# Designing a minibinder against a CoA-binding domain-containing protein

The target was a CoA-binding domain-containing protein from unclassified Elusimicrobiota.

Target sequence: MEDIIKEFLNQKNIAIAGSFKSKEKVAYEILLKLKNKGYNVFPVNPNLKDVEGLKCYSTVKDIPLKIDAIDIVTPPVVTEKIVEDCKNKGVKYVWMQPGAESEKAIKFCNDNNIKVIHNSCLLVQNI

Starting binder: MTKEEMREALRLFVFLQEKGVEKGIEAYKELLRIEYSDDESEEAQARMMELYNIIKEEAKKAKAQ

Structure prediction before any mutation:
Amino acid sequence: MEDIIKEFLNQKNIAIAGSFKSKEKVAYEILLKLKNKGYNVFPVNPNLKDVEGLKCYSTVKDIPLKIDAIDIVTPPVVTEKIVEDCKNKGVKYVWMQPGAESEKAIKFCNDNNIKVIHNSCLLVQNI
Amino acid sequence: MTKEEMREALRLFVFLQEKGVEKGIEAYKELLRIEYSDDESEEAQARMMELYNIIKEEAKKAKAQ
Repeated sequence: MEDIIKEFLNQKNIAIAGSFKSKEKVAYEILLKLKNKGYNVFPVNPNLKDVEGLKCYSTVKDIPLKIDAIDIVTPPVVTEKIVEDCKNKGVKYVWMQPGAESEKAIKFCNDNNIKVIHNSCLLVQNI
Repeated sequence: MTKEEMREALRLFVFLQEKGVEKGIEAYKELLRIEYSDDESEEAQARMMELYNIIKEEAKKAKAQ
């Protein structure tokens, strides 16, 4: 798990799926943490157009460049849909935040050679 | 809910999941659904606080064992 976390955090372009409606949202905090550390961040939410002056994409597939890593802060049923999009986009690393995981989504990633991080929170990492 | 309360709920969820405390696990899952829905009504905010209090109580009980 630690090696996969290091690999994830070595990616330059990171998508973040979650709610960005207000600064109290966990996904918003993750977005700011990564952005402030110099990552290129790509917020994903079907109901927002912009976050922190960045374009917000309806799906990870809509991002116009290669994305190898996504951080997921969504209910499990939404996570299950997102990982299907991740396969089609060629995403290699999926980080499911606590509460976002499901056994179905984890199995889907494993079956498709997508490396999965779960039971760990990005906000507590030293980056 | 404040940023600090959301972070505490998340930390307590990780503990409750490790201990298999179903009531706390389900409370956090519902809290996450409301958070993701962006429902900002007074009813939703009150429900989120209720769920947060459930998470804290279940964690307190589990730590006392």

All structures and binding effects described here were computed, and none was measured.

## The helix faces

The first variant, R33->I, was predicted to bind about as well as the starting binder. Arginine at this site in the binder's second helix rested against target P75, and isoleucine did the same, suggesting that the contact did not need a charge. The starting binder remained the parent sequence, the best design so far and the basis for the next change.

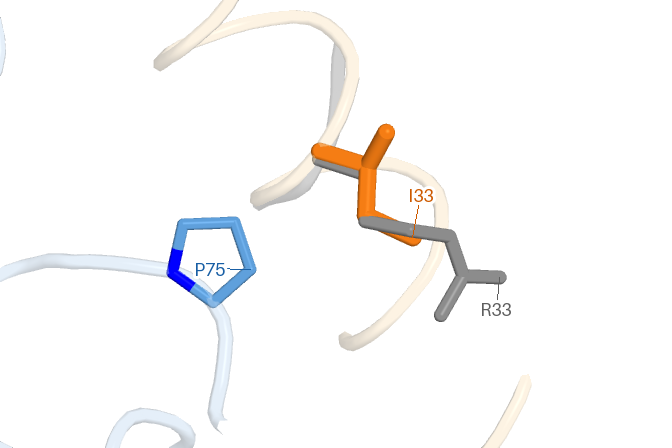
R33->I beside target P75, with the old side chain in gray, the new one in orange and target residues in blue. These views use one predicted model apiece and draw its polar contacts as dashes; the text counts only contacts that most of the models share.

With F13->M, predicted affinity rose sharply. Phenylalanine in the binder's first helix had lain against target P98 and G99. Methionine touched only P98, while binder L32 gained a contact with target V73. A slimmer, more flexible side chain may have let the neighboring helix settle more snugly. M13 became part of the parent sequence.

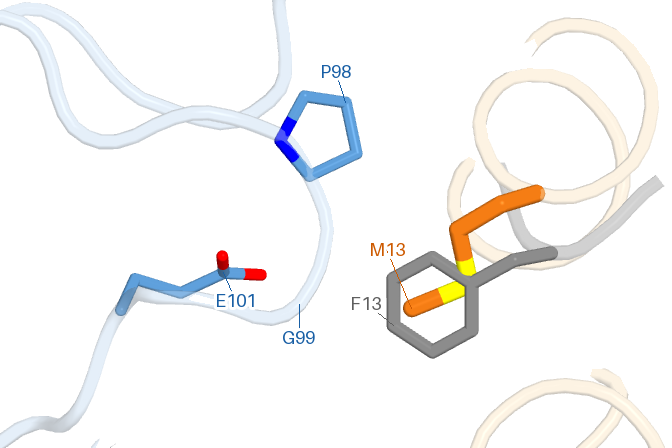
F13->M with target P98, G99 and E101.

M6->W was predicted to impair binding. Methionine in the first helix had leaned on target E24, whereas tryptophan met target V26. A large ring beside a valine sounds like a good hydrophobic match, so the contacts alone did not explain the result. The change was dropped.

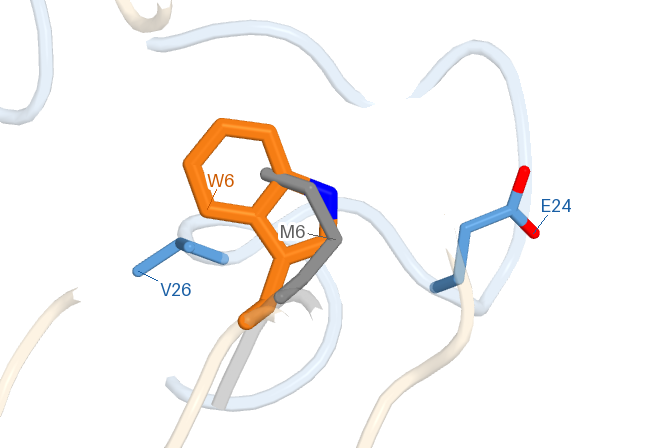
M6->W with target E24 and V26.

The modelled interface deteriorated badly with M1->S + L32->A + R33->M. In the second helix, leucine had reached target V73, T74 and G99, but alanine touched only target P75. Binder M33 spread across target P75, V77 and V78, and the binder's N-terminal residue lost a faint contact with target E24. The binder shifted, drawing its L10 away from target V26 and C121. Lost bulk at position 32 was a plausible cause, though it was not tested alone. None of the changes was kept.

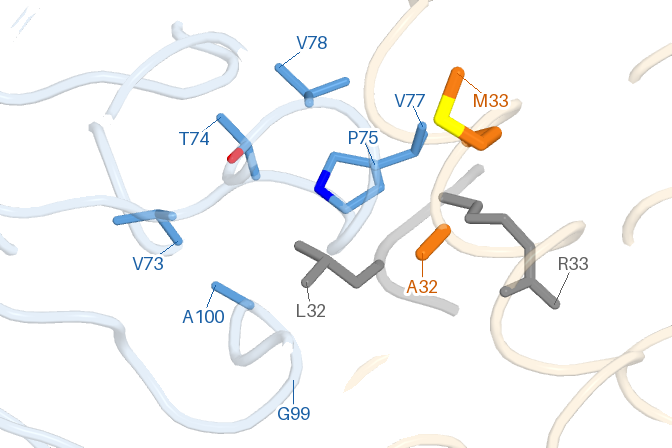
L32->A + R33->M with target V73, T74, P75, V77, V78 and G99.

## The end of the second helix and its loop

M1->N + Y36->Q + D38->S was predicted to bind worse than the parent sequence. Binder Y36 had covered target G18, T74, P75 and V78, while glutamine met a smaller patch at V73 and T74. In the binder's loop, D38 had hydrogen-bonded to target S19, touched K21 and formed a salt bridge with K25. Serine held no lasting contact, nor did the binder's new N1, and the pose moved. Losing either the ring or the charge could have mattered, and the variant was set aside.

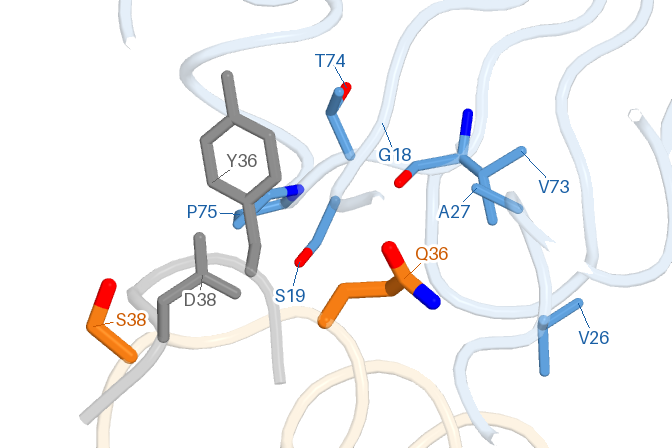
Y36->Q + D38->S with target G18, S19, V26, V73, T74 and P75.

E40->D left predicted affinity essentially unchanged. Glutamate in the binder's loop had only grazed target K21, and the shorter aspartate formed a salt bridge with it. Binder R7 also settled against target E29. An ion pair on a loop may barely repay the cost of shedding water, which would explain the lack of gain. The parent sequence kept E40.

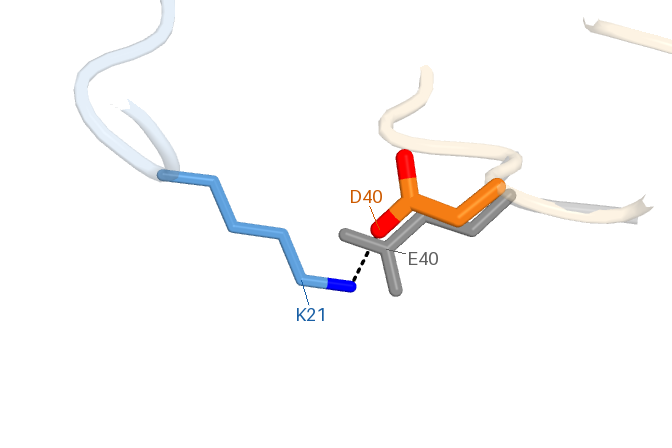
E40->D beside target K21.

Predicted affinity fell steeply with T2->S + E35->K + D38->Q. Binder E35, in the second helix, had lain against target K25, with a backbone hydrogen bond to it and a hydrogen bond to the backbone of target V26. These links vanished, along with those of binder D38 and a slight touch between binder T2 and target E24. None of the new residues held on to the target, and the binder adopted a different pose. Removing acids and adding a lysine near target K21 and K25 probably spoiled the charge match. The variant was discarded.

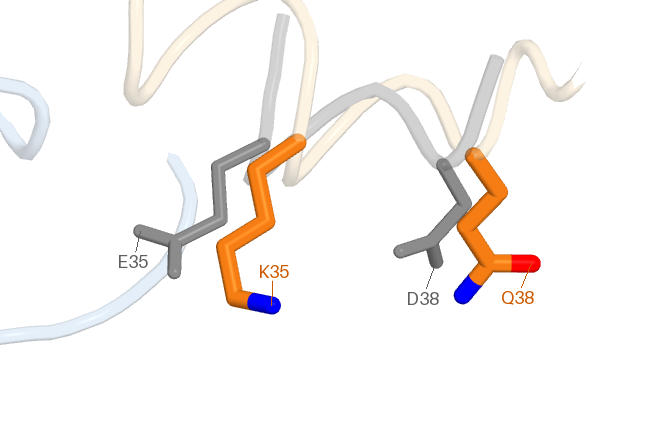
E35->K + D38->Q, with the old binder overlaid on the new pose.

E35->Y was predicted to bind much worse. Tyrosine still touched target K25 but lacked glutamate's hydrogen bonds to K25 and V26. Binder L32 also lost target V73, and a new salt bridge from binder E40 to target K21 did not compensate. This single change suggested that the site needed polar partnering as well as contact, and E35 stayed.

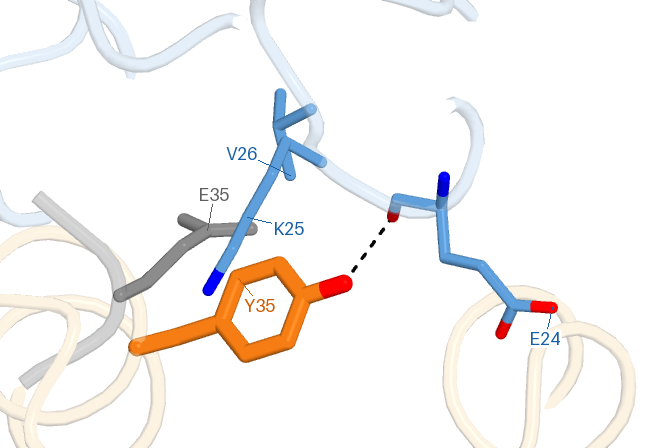
E35->Y with target E24, K25 and V26.

With E35->F, the modelled interface deteriorated severely. Phenylalanine lay across target E24, K25 and V26 and kept the backbone hydrogen bond to K25, but its ring could not hydrogen-bond to the V26 backbone. The pose shifted, moving binder L10 from target V26 and P98 to V124. Neither aromatic residue seemed able to stand in for the carboxylate, and this one was dropped too.

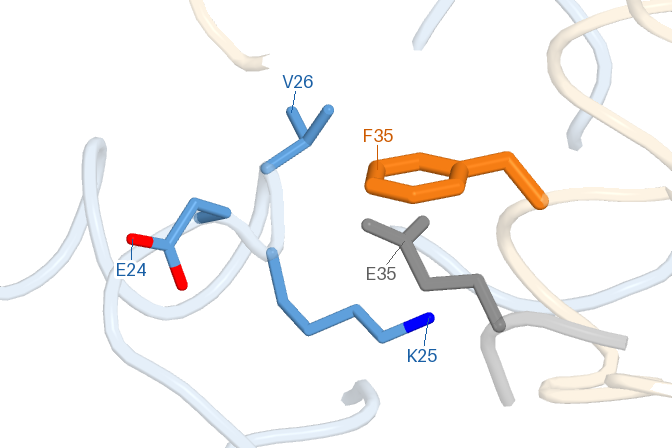
E35->F with target E24, K25 and V26.

T2->K + E35->D + Y36->I was predicted to impair binding. Aspartate preserved glutamate's links to target K25 and V26. Isoleucine kept target T74 and P75 and added V73, but gave up G18 and V78, while binder K2 found no stable partner. Binder L10 again slid toward target V124. Retaining an acid may have limited the damage, although the combined changes left that uncertain. The parent sequence stood.

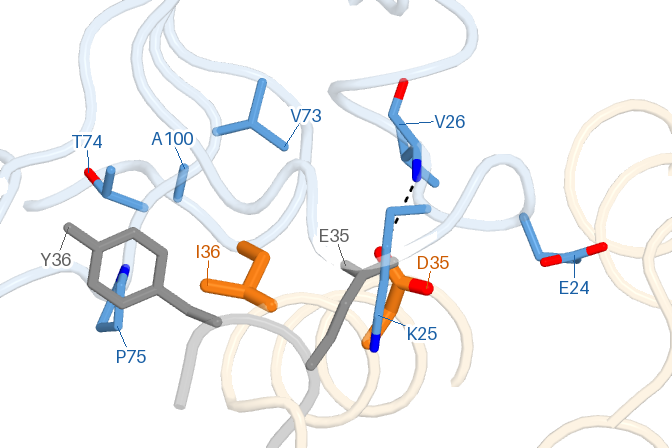
E35->D + Y36->I with target K25, V26, V73, T74 and P75.

## Across both helices

For R7->N + L10->W + Y36->H, predicted affinity fell a long way. In the first helix, asparagine lost arginine's salt bridge to target E29. Leucine had nestled among target V26, P98 and C121, but tryptophan made no lasting contact, perhaps because it was too large. Binder H36 met target V73, T74, P75, G99 and A100 and hydrogen-bonded to the P98 backbone. In the shifted pose, however, binder M13 and Q17 lost target P98 and E101, respectively. Losses along the first helix seemed to outweigh any gain, and nothing was carried forward.

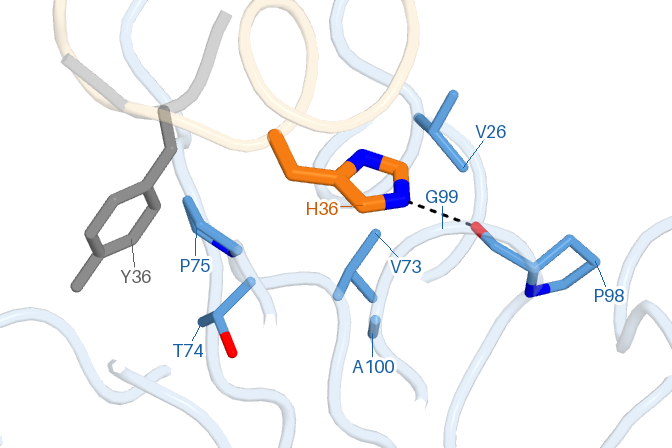
Y36->H with target V73, T74, P75, P98, G99 and A100.

L32->I was predicted to bind worse. Leucine had fitted against target V73, T74 and G99, whereas isoleucine only skimmed T74 and P75, and binder L10 lost target V26. The two side chains are equal in size, so branching close to the backbone was the likely problem. L32 was retained.

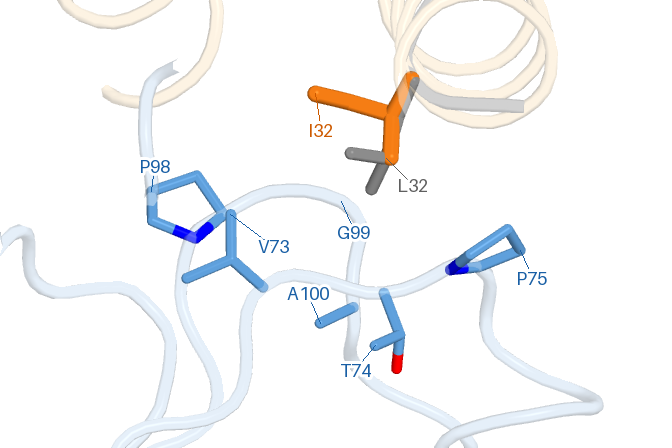
L32->I with target V73, T74, P75 and G99.

R33->Y made no appreciable difference to predicted binding. Tyrosine rested on target P75 just as arginine and isoleucine had, and binder R7 added contact with target E29. In this pose, the proline seemed to accept quite different side chains. The parent sequence kept R33.

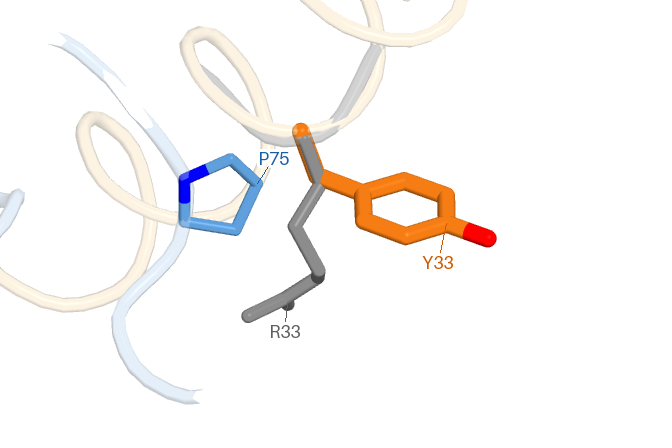
R33->Y beside target P75.

M6->R + E35->T + D38->W was predicted to impair binding greatly. Where binder M6 had simply touched target E24, arginine formed salt bridges with E24 and E29. Threonine, though, kept only the backbone hydrogen bond to target K25. Tryptophan touched target K21 without aspartate's bonds to S19 and K25, and the binder shifted. New ion pairs on the first helix apparently could not replace the acids' network, so the variant was dropped.

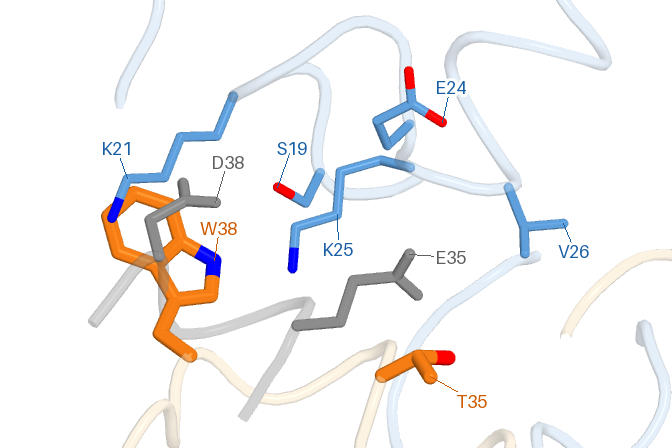
E35->T + D38->W with target S19, K21, E24, K25 and V26.

## Around the target's prolines

Predicted affinity fell with Y28->N. Tyrosine in the second helix had only brushed target V26, P98 and G99, while asparagine hydrogen-bonded to the P98 backbone. The first helix gained contacts, but binder Y36 lost target V78. These contacts offered no clear explanation, though the ring may have helped support the binder's own fold. Y28 stayed.

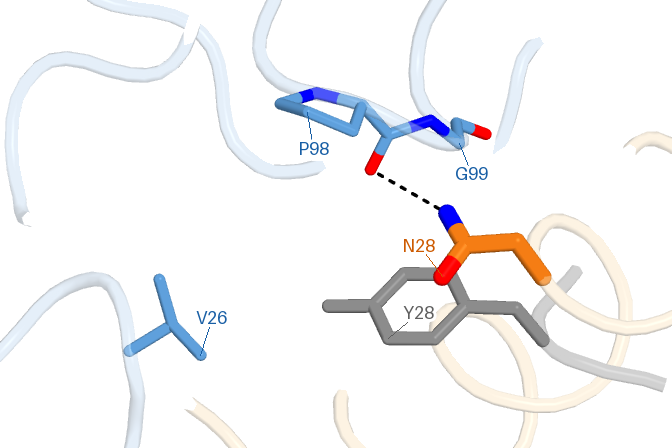
Y28->N with target V26, P98 and G99.

With R7->E + L32->M + Q45->K, the modelled interface improved. Methionine reached target V26 in place of leucine's V73, T74 and G99. Glutamate replaced the salt bridge to target E29 with a nearby like charge, normally a penalty, and position 45 in the third helix had no lasting contact before or after. As the pose shifted, binder K3 left target E24 and E29, and binder L10 traded target V26 for V124. Binder Y28 met target P98, and binder Q17 hydrogen-bonded to the backbone of target N119.

Similar shifts had appeared in poorer variants, so movement alone did not explain the gain. Flexible methionine may have suited this arrangement, but no change could be credited individually. All three entered the parent sequence.

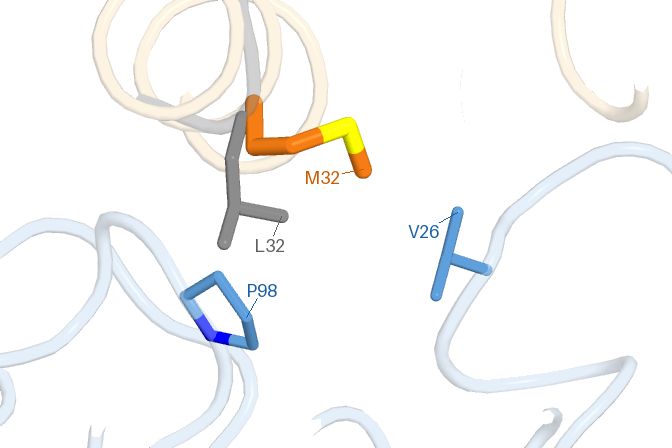
L32->M with target V26 and P98, the old binder overlaid on the new pose.

Y36->R was predicted to bind worse than this new parent sequence. Tyrosine now covered target V73, T74, P75, G99 and A100 and hydrogen-bonded to the P98 backbone. Arginine kept that bond but lost G99 and A100. Although binder M32 gained target P98, binder K29 lost target P98, G99 and its salt bridge with E101. The ring probably filled this site better than a flexible charged chain, and Y36 was retained.

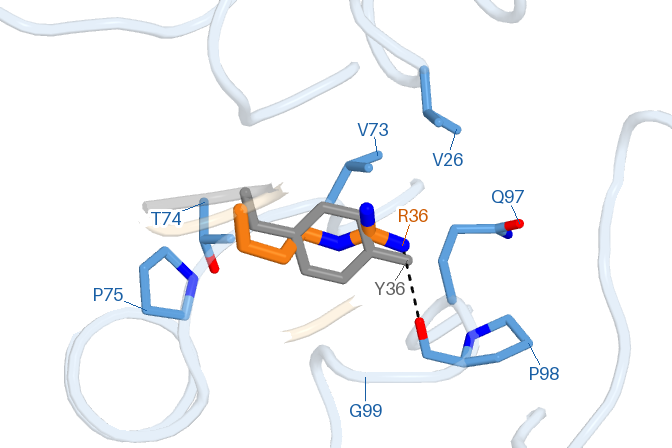
Y36->R with target V73, T74, P75, P98 and G99.

Q17->H + R33->W + Y36->M brought a large fall in predicted affinity. Histidine merely grazed target N119, losing glutamine's bond to its backbone. Tryptophan lay on target P75 and P76, where arginine had met P76 and G99. Methionine preserved tyrosine's packing but not its hydrogen bond to target P98, and binder K29 no longer pressed against target E101. The lost bonds to the target's backbone were a plausible cause, though the changes were not separated. The variant was discarded.

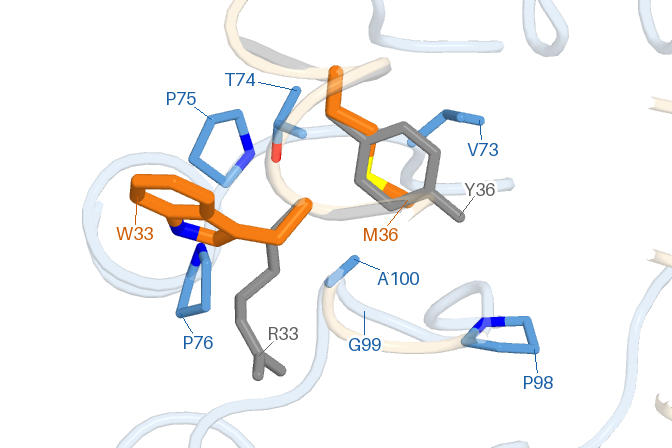
R33->W + Y36->M with target V73, T74, P75, P76, P98, G99 and A100.

## The whole interface

The best design carried F13->M + R7->E + L32->M + Q45->K and was predicted to bind far better than the starting binder, with a confidently modelled interface.

Final binder: MTKEEMEEALRLMVFLQEKGVEKGIEAYKELMRIEYSDDESEEAKARMMELYNIIKEEAKKAKAQ

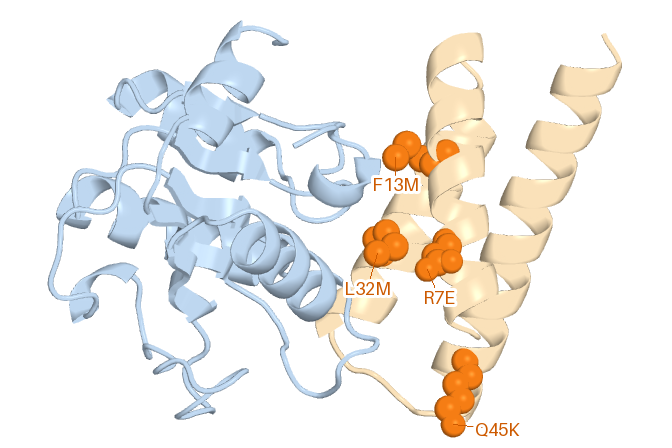
The final complex, with the target in pale blue, the binder in pale orange and side chains that differ from the start as orange spheres.

The predictions favored acidic side chains facing target S19, K21, K25 and the V26 backbone. The evidence was strongest for binder E35, where aromatic replacements were very costly. Binder D38 also appeared important, though it was only changed alongside other residues.

Between the target's V73–P75 and P98–A100 loops, they favored tyrosine at binder position 36, offering a broad ring and a hydrogen bond. Every variant that replaced it fared worse. Methionine was much better than phenylalanine at binder position 13, despite not being a main contact in the final model. Position 32 suited a hydrophobic chain with reach, such as leucine or methionine, and position 28 preferred tyrosine to asparagine.

Further support in the final model came from binder L10 against target C121, L123 and V124, binder Q17 bonded to target N119, and binder K29 paired with target E101. Binder positions 33 and 40 tolerated the single changes tried in the earlier pose.

The predictions argued against removing the acids at binder positions 35 and 38, putting tryptophan at 6 or possibly 10, and using a beta-branched or probably a very small residue at 32. An extra salt bridge or hydrogen bond was no guarantee of better predicted binding, and close fit with the existing polar network intact seemed to matter more.